Side-chain edits to a minibinder for an Actinomadura protein

The target is a pyridoxamine 5'-phosphate oxidase family protein from Actinomadura.

Target sequence: MTTSPDVLPTPVQAIVSAQARRRPVTMITSDADGCPRACLPADGDLRVIDDQHLRVALWPTSPTAVNLERGAPVLLIATAPPDVHLVHATARRLVNAAMIWAHYELTVTSSQIADHGTAPQAQPAQFSNTTSTRGEVLEM

Starting binder sequence: SKLEEVESEADAMIDAAADFFKANGGNNYQAFAAFLIQEGIEFIADMLDLDEDELYEALKNSSAVEVRDTTFKSAEEAKEFAKKQKKKLLAAQ

A model of the two together, with the target as the first chain:
């Protein structure tokens, strides 16, 4: 990766990049008692559908599936060096699958690039979507 | 370097998981510390291809015992402990 692209990657593009580089994509939920739970879905079990949607296939009785059925929020952590991308999502069970696996649609609710360690968290005064600012840099 | 990159990424993951835990009302700091240790060490092992390494297995096991024997009073304490264990693994590489 040389210079920043004209447009920053969408949240799901970071996930595709991590998968292409064989880097882990970790899916985190919380159990009903507050205990965190991690799932590392295989590439074939976690798929990007579009800029705001992914699909994940899980065993119906897996603890992660139990959390998703309860409506637990989802955090996806994808590493795309030099950045770590944090993608927040909610899950909906897909009812049209004639499969023994539980399939969920994950809808992205927000995303951000994580800061490293103790580095100042000053996202520049504008953090919502520095993509627009980066797009302006393109036209210099 | 590769080791500096892996450390930076592991720290970012640990920080993000801690923020997620706090944002979702988590208060089981013992379970959270165990989670951070397991996921942080596994991330580094995956990035450095250490899944058959005796030191990785030994650190994983000793960290699990240490978490069990330590009382954590905040997500921040759990996070800092996980970062210490991560550093032990990286220093051995």
């Amino acid at each position: 990766m040389t210079t920043s692209p004209d447009v920053l990657p969408t949240p799901v593009q970071a996930i595709v990049s991590a998968q292409a580089r064989r880097r882990p994509v970790t899916m985190i939920t919380s159990d009903a008692d507050g205990c965190p739970r991690a799932c590392l879905p295989a590439d074939g079990d976690l798929r990007v559908i579009d800029d705001q949607h992914l699909r994940v296939a899980l065993w119906p009785t897996s603890p992660t599936a139990v959390n998703l059925e309860r409506g637990a929020p989802v955090l996806l952590i994808a590493t795309a060096p030099p950045d770590v991308h944090l993608v927040h999502a909610t899950a909906r069970r897909l009812v049209n699958a004639a499969m023994i696996w539980a399939h969920y649609e994950l809808t992205v609710t927000s995303s951000q690039i994580a800061d490293h360690g103790t580095a100042p968290q000053a996202q520049p005064a504008q953090f919502s979507n520095t993509t627009s600012t980066r797009g302006e840099v393109l036209e210099m | 370097s590769k080791l500096e990159e892996v450390e930076s990424e592991a720290d970012a993951m640990i920080d993000a998981a801690a923020d997620f835990f706090k944002a979702n009302g988590g208060n089981n700091y013992q379970a959270f510390a165990a989670f951070l240790i397991q996921e942080g060490i596994e991330f580094i092992a995956d990035m450095l291809d250490l899944d058959e390494d005796e030191l990785y297995e030994a650190l994983k096991n000793s960290s699990a015992v240490e978490v069990r024997d330590t009382t954590f009073k905040s997500a921040e304490e759990a996070k800092e402990f996980a970062k210490k264990q991560k550093k032990k693994l990286l220093a051995a590489q």

Every structure and every change in binding described here is predicted, not measured.

What does E5->N/F21->Y/F35->L do to the starting binder? It is predicted to diminish binding greatly, leaving no reliable pose. In the starting binder, F35 on helix 2 lies against target I28, P36, R37 and A38, while F21 on helix 1 meets target P36. Leucine may cover this strand surface less well than a ring, though the edits cannot be separated.

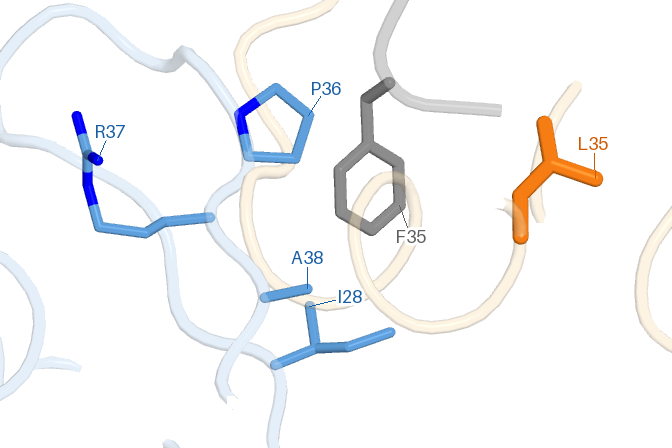
F35->L overlaid on the earlier pose, with the old side chain gray, the new one orange and target I28, P36, R37 and A38 blue. Throughout, dashed lines are the polar contacts of just the one model drawn; the text follows the consensus of the predictions, so the two can differ.

How does D15->E/F35->Q/E39->Q fare? Predicted binding falls sharply, with no dependable placement, so the starting design remains the current lead. Binder D15 and E39 had little or no contact, which points to the polar amide replacing F35 on a largely nonpolar patch.

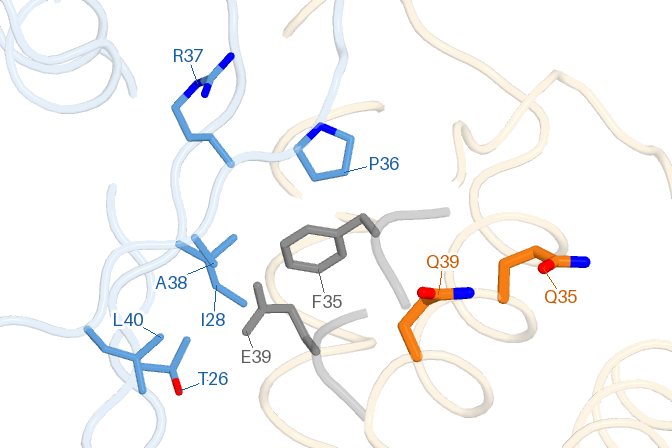
F35->Q/E39->Q overlaid on the earlier pose, near target T26, I28, P36 and A38.

What comes of A12->S/M13->I/F32->L/E39->I? This round is predicted to boost binding and becomes the current lead. Binder positions 12 and 13 still rest on target V84 and I77 respectively, while 32 and 39 only graze the surface. Removing a charge near target A38 may help, but the contacts change too little to explain the gain.

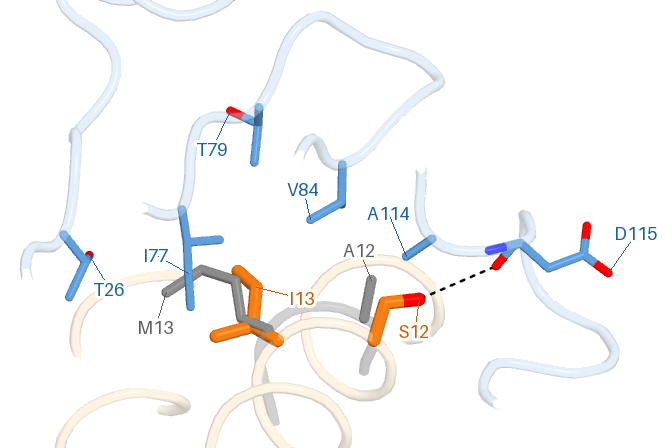
A12->S/M13->I beside target I77, V84, A114 and D115.

And L32->Y/F35->H/D46->N? Modelled binding is greatly diminished. The binder sits differently, with H35 touching target C35 and P36 but missing I28, R37 and A38. Binder Y32 has no lasting contact, and N46 adds target L40 to P24. Histidine may be too polar to replace phenylalanine here.

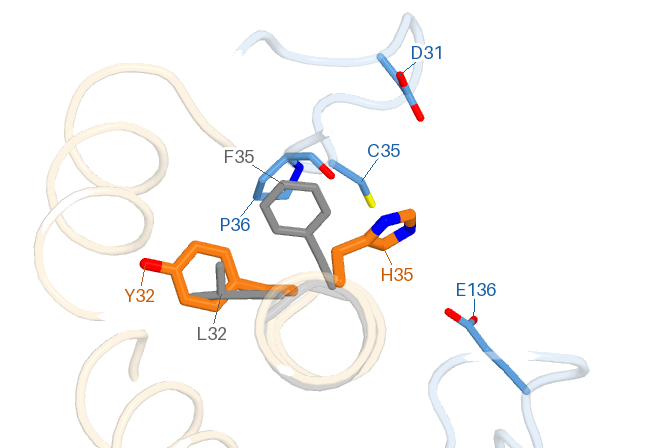
L32->Y/F35->H near target C35 and P36, with the old binder overlaid on the new pose.

What happens with F20->L/F35->V/D46->V? A large loss of binding is predicted, and no convincing pose emerges. Binder F20 had spanned target I28, T29, P73, V74 and L75, so shrinking it along with F35 probably strips away much of the hydrophobic interface.

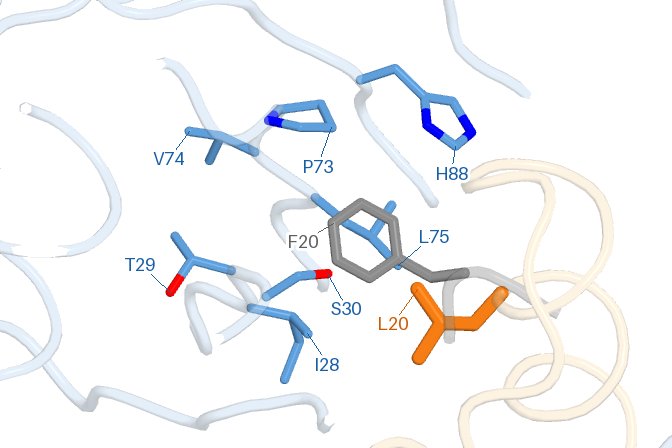
F20->L among target I28, T29, P73, V74 and L75.

Where does E9->Q/N24->Q/G26->S take the design? It is predicted to boost binding, and all three edits pass into the current lead. In a new pose, binder Q9 leaves target V84 for A114 and H116, hydrogen bonds to the backbone of target P82, and pairs its own backbone with that of target D115. Binder Q24 settles against target P73, and the loop residue S26 hydrogen bonds to the backbone of target G34. These bonds may secure both ends of helix 1, though no edit can be credited alone.

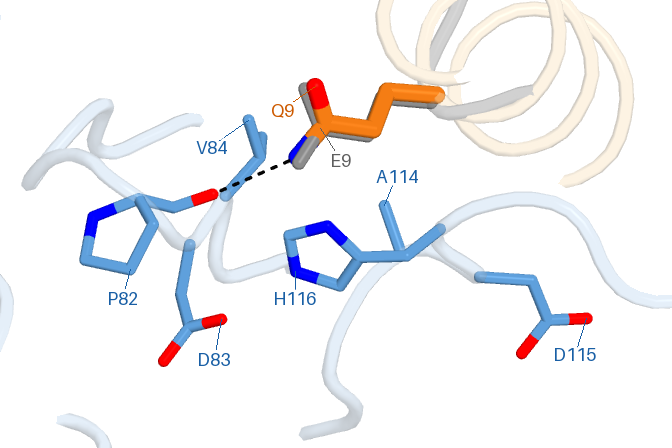
E9->Q near target P82, A114, D115 and H116, with the old binder overlaid on the new pose.

What about S12->E/I13->K/A16->Y/F43->L? Computed binding drops steeply, and the binder cannot be placed reliably. In the current lead, I13 meets target I77 and V84, A16 meets target L86, and F43 meets target V84. Lysine's charge and tyrosine's bulk may suit this nonpolar patch poorly, while glutamate could disrupt the bond from binder S12 to the target D115 backbone.

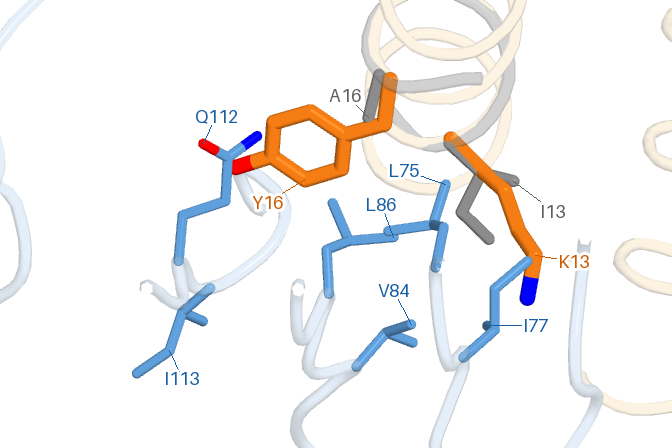
I13->K/A16->Y overlaid on the earlier pose, near target I77, V84 and L86.

What is the effect of E5->R/S8->L/F43->Y? Predicted binding is about unchanged, so the current lead stays. Binder L8 keeps contact with target H116 but lacks serine's hydrogen bonds to the target D115 and G117 backbones. As the pose shifts, binder R5 bonds to the target P82 backbone, perhaps compensating, and Y43 retains target V84.

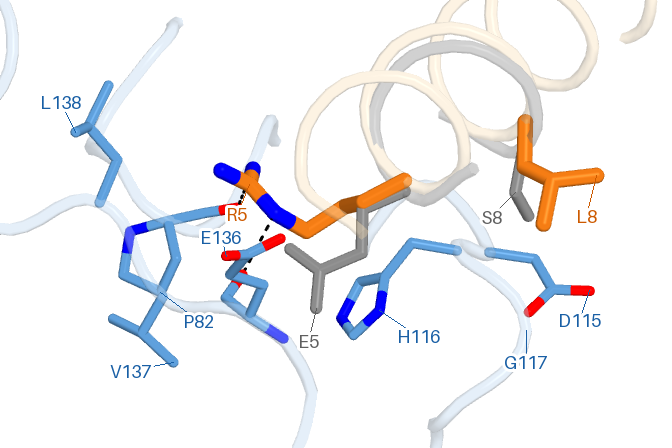
E5->R/S8->L beside target P82, D115, H116 and G117.

How does the binder respond to E5->D/S8->N/A31->H/F35->M? The round is predicted to diminish binding greatly and yields no trustworthy pose. Methionine is hydrophobic but lacks the flat face of binder F35, and histidine may crowd target C35 and P36, which binder A31 only brushed.

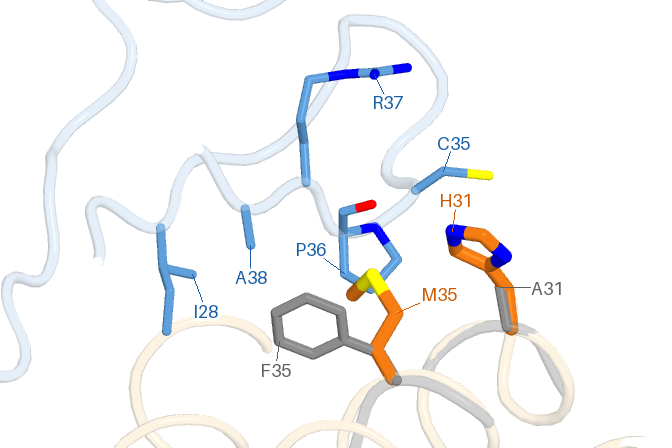
A31->H/F35->M overlaid on the earlier pose, near target I28, C35 and P36.

What follows from F21->Q/D46->E/M47->F? Binding is expected to diminish sharply. Binder F21 had covered target I28, T29, S30 and P36, whereas glutamine keeps P36 and hydrogen bonds to S30. Binder E46 lacks the salt bridge that D46 made with target R23, which binder F47 merely skims. The pose shifts and binder S8 and Q9 lose contacts too, so the cost is probably shared.

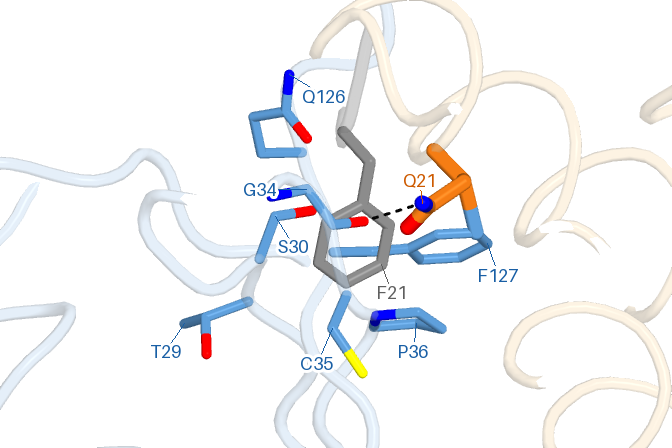
F21->Q beside target T29, S30 and P36.

How does F20->L/S26->A/D46->S compare? It is predicted to diminish binding. Binder L20 reaches only target I28 and P73, A26 loses the hydrogen bond to target G34, and S46 loses the salt bridge to target R23. New contacts with target L75 and S30 in the shifted pose apparently do not make up the difference.

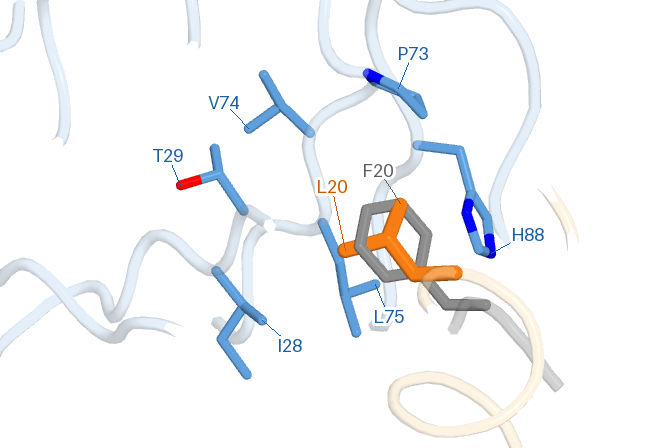
F20->L beside target I28, T29, P73, V74 and L75.

What does E4->W/Q9->M/I13->L/F20->S bring? Modelled binding falls far below that of the current lead, with the pose uncertain. Serine is probably too small and polar for the site that binder F20 filled, and methionine lacks the hydrogen-bonding amide that binder Q9 held near target P82.

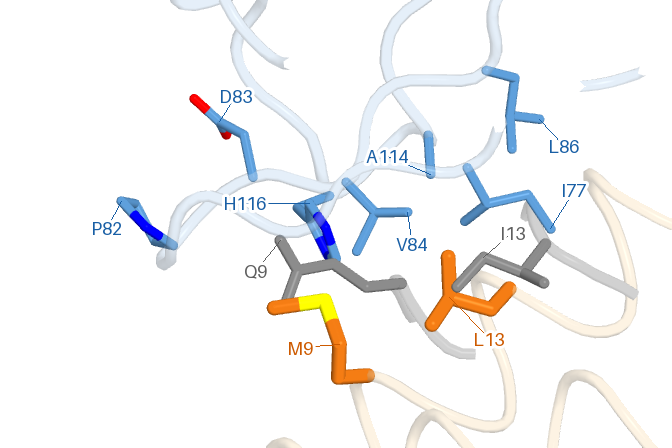
Q9->M/I13->L near target I77, P82, V84 and H116.

And E5->S/I13->F/Q24->T? These edits are predicted to diminish binding greatly. Binder F13 keeps target I77 but loses V84, and binder T24 no longer reaches target P73. The pose shifts, breaking the bonds from binder S8 and Q9 to target D115, perhaps because the larger ring displaces helix 1.

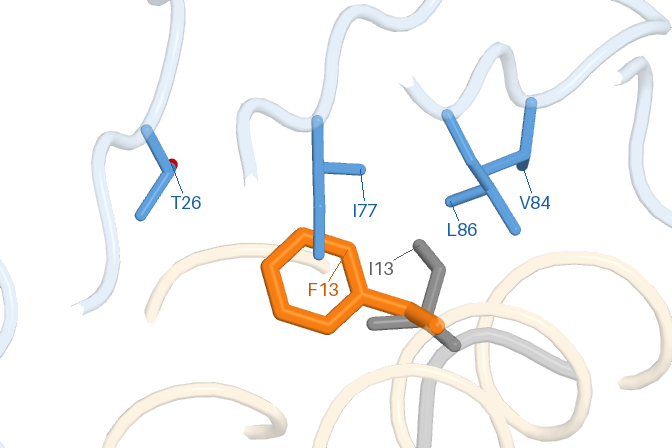
I13->F among target T26, I77, V84 and L86.

What results from S8->L/Q9->E/Q24->L/F35->L? Predicted binding is much diminished, with no settled pose. Binder L8 was tolerated alongside other edits, so likelier causes include the missing ring at 35 and the negative charge restored at 9, near target D115.

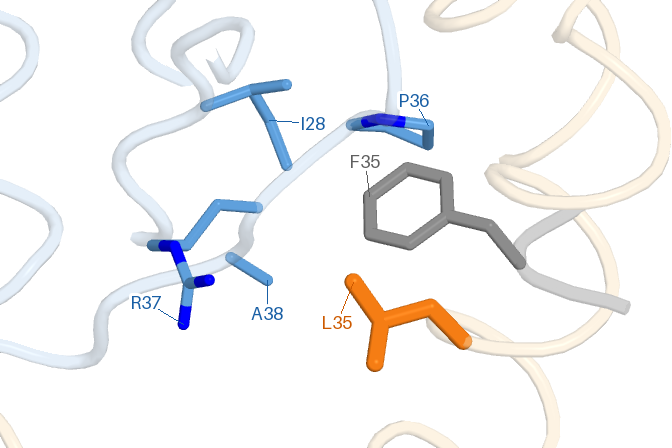
F35->L against target I28, P36, R37 and A38.

How does E4->A/A17->R/F20->Y/N28->D turn out? A steep decline in binding is computed, and the placement is unreliable. Tyrosine keeps the ring of binder F20 but adds a hydroxyl that may be costly to bury. Arginine at 17 also brings a long, charged side chain near target L75, so the cause is unresolved.

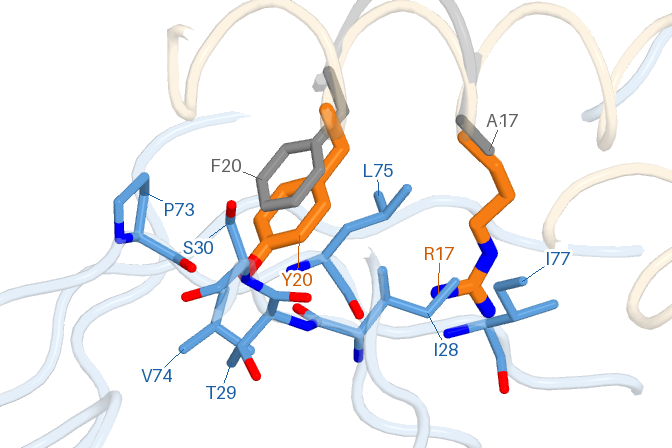
A17->R/F20->Y overlaid on the earlier pose, near target I28, P73 and L75.

What if the edits are Q9->I/A16->I/F20->V? They are predicted to diminish binding severely, giving no credible pose. Nonpolar character alone seems insufficient: valine lacks the reach of binder F20, while isoleucine removes the amide at 9 and may crowd target L86 at 16.

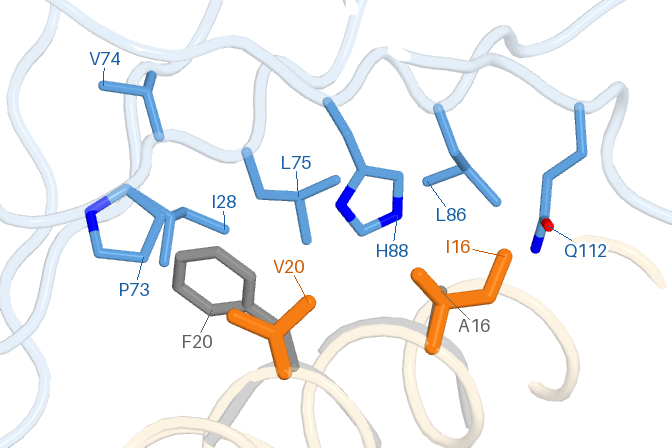
A16->I/F20->V overlaid on the earlier pose, near target I28, L75 and L86.

How does S8->T/F20->R/F35->N/D46->Q perform? Expected binding drops heavily, and no clear docking position remains. Two of the binder's main rings become charged or polar, and position 46 loses the charge that paired with target R23, all plausible costs.

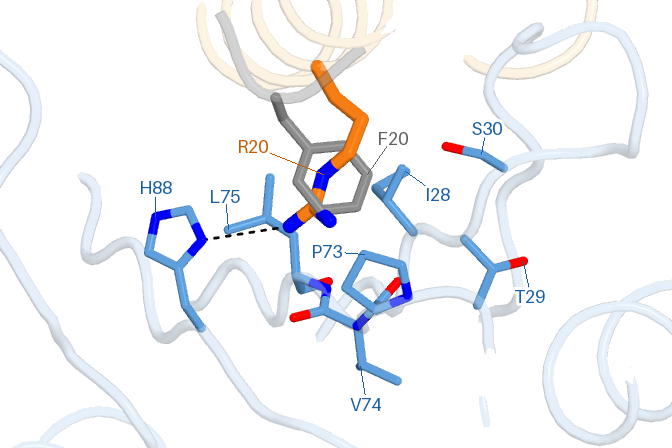
F20->R among target I28, T29, P73, V74 and L75.

What changes with S8->D/Q9->R/A17->L/L32->S? The round is predicted to diminish binding. Binder D8 makes no lasting contact, and R9 rests on target D115 without the hydrogen bonds Q9 had. In the shifted pose, binder L17 packs against target I28 and L75, and binder N28 bonds to the target D33 backbone, but binder F21 loses target T29 and S30. The losses appear to outweigh the gains.

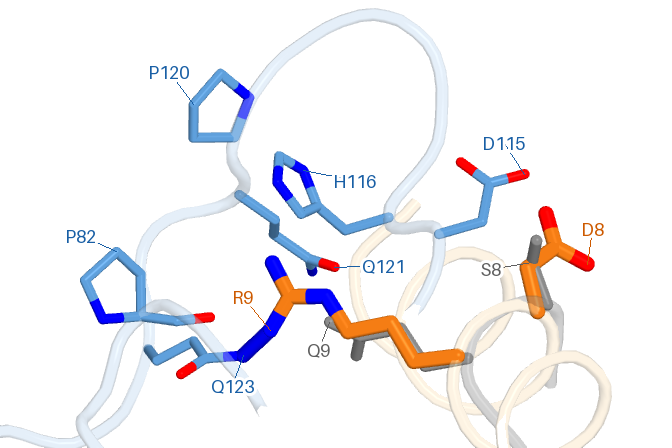
S8->D/Q9->R near target P82, D115 and H116, with the old binder overlaid on the new pose.

What does A17->G/A31->V/L32->A/F35->W do? Modelled binding diminishes greatly, without a reliable pose. Tryptophan may be too large for the surface around target P36 that binder F35 covered. The other positions made only glancing contact, but glycine at 17 and a shortened side chain at 32 could loosen the binder's fold.

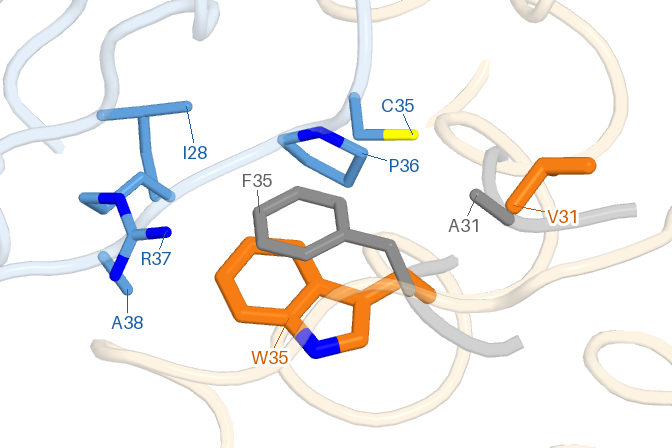
A31->V/F35->W beside target I28, C35, P36, R37 and A38.

Which design is best overall? It is the current lead, carrying E9->Q/A12->S/M13->I/N24->Q/G26->S/F32->L/E39->I. Together these edits are predicted to boost binding greatly over the start, with a confidently modelled interface.

Final binder sequence: SKLEEVESQADSIIDAAADFFKAQGSNNYQALAAFLIQIGIEFIADMLDLDEDELYEALKNSSAVEVRDTTFKSAEEAKEFAKKQKKKLLAAQ

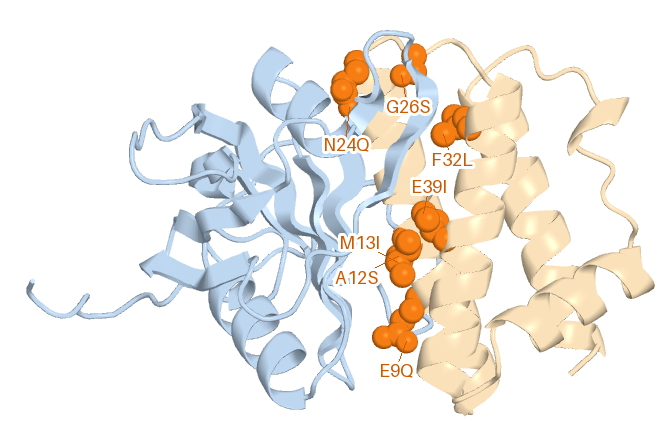
The final complex, with the target pale blue, the binder pale orange and side chains that differ from the start as orange spheres.

What does this target want from a binder? The predictions favor phenylalanine at binder positions 20, 21 and 35, covering the target strands around I28, P36 and L75. Beside them, they favor modest nonpolar side chains at binder I13 and A16 against target I77, V84 and L86, with phenylalanine or possibly tyrosine at binder position 43. At the edges, they favor neutral polar residues, with binder S8, Q9, S12 and S26 bonding to the target backbone and Q24 resting on target P73, plus binder D46 paired with target R23.

They disfavor replacing the binder's three central rings, even with other aromatics, adding bulk at 13 or 16, and putting charges at 8, 9, 12 or 13. Because every round combines several edits, each preference is an inference.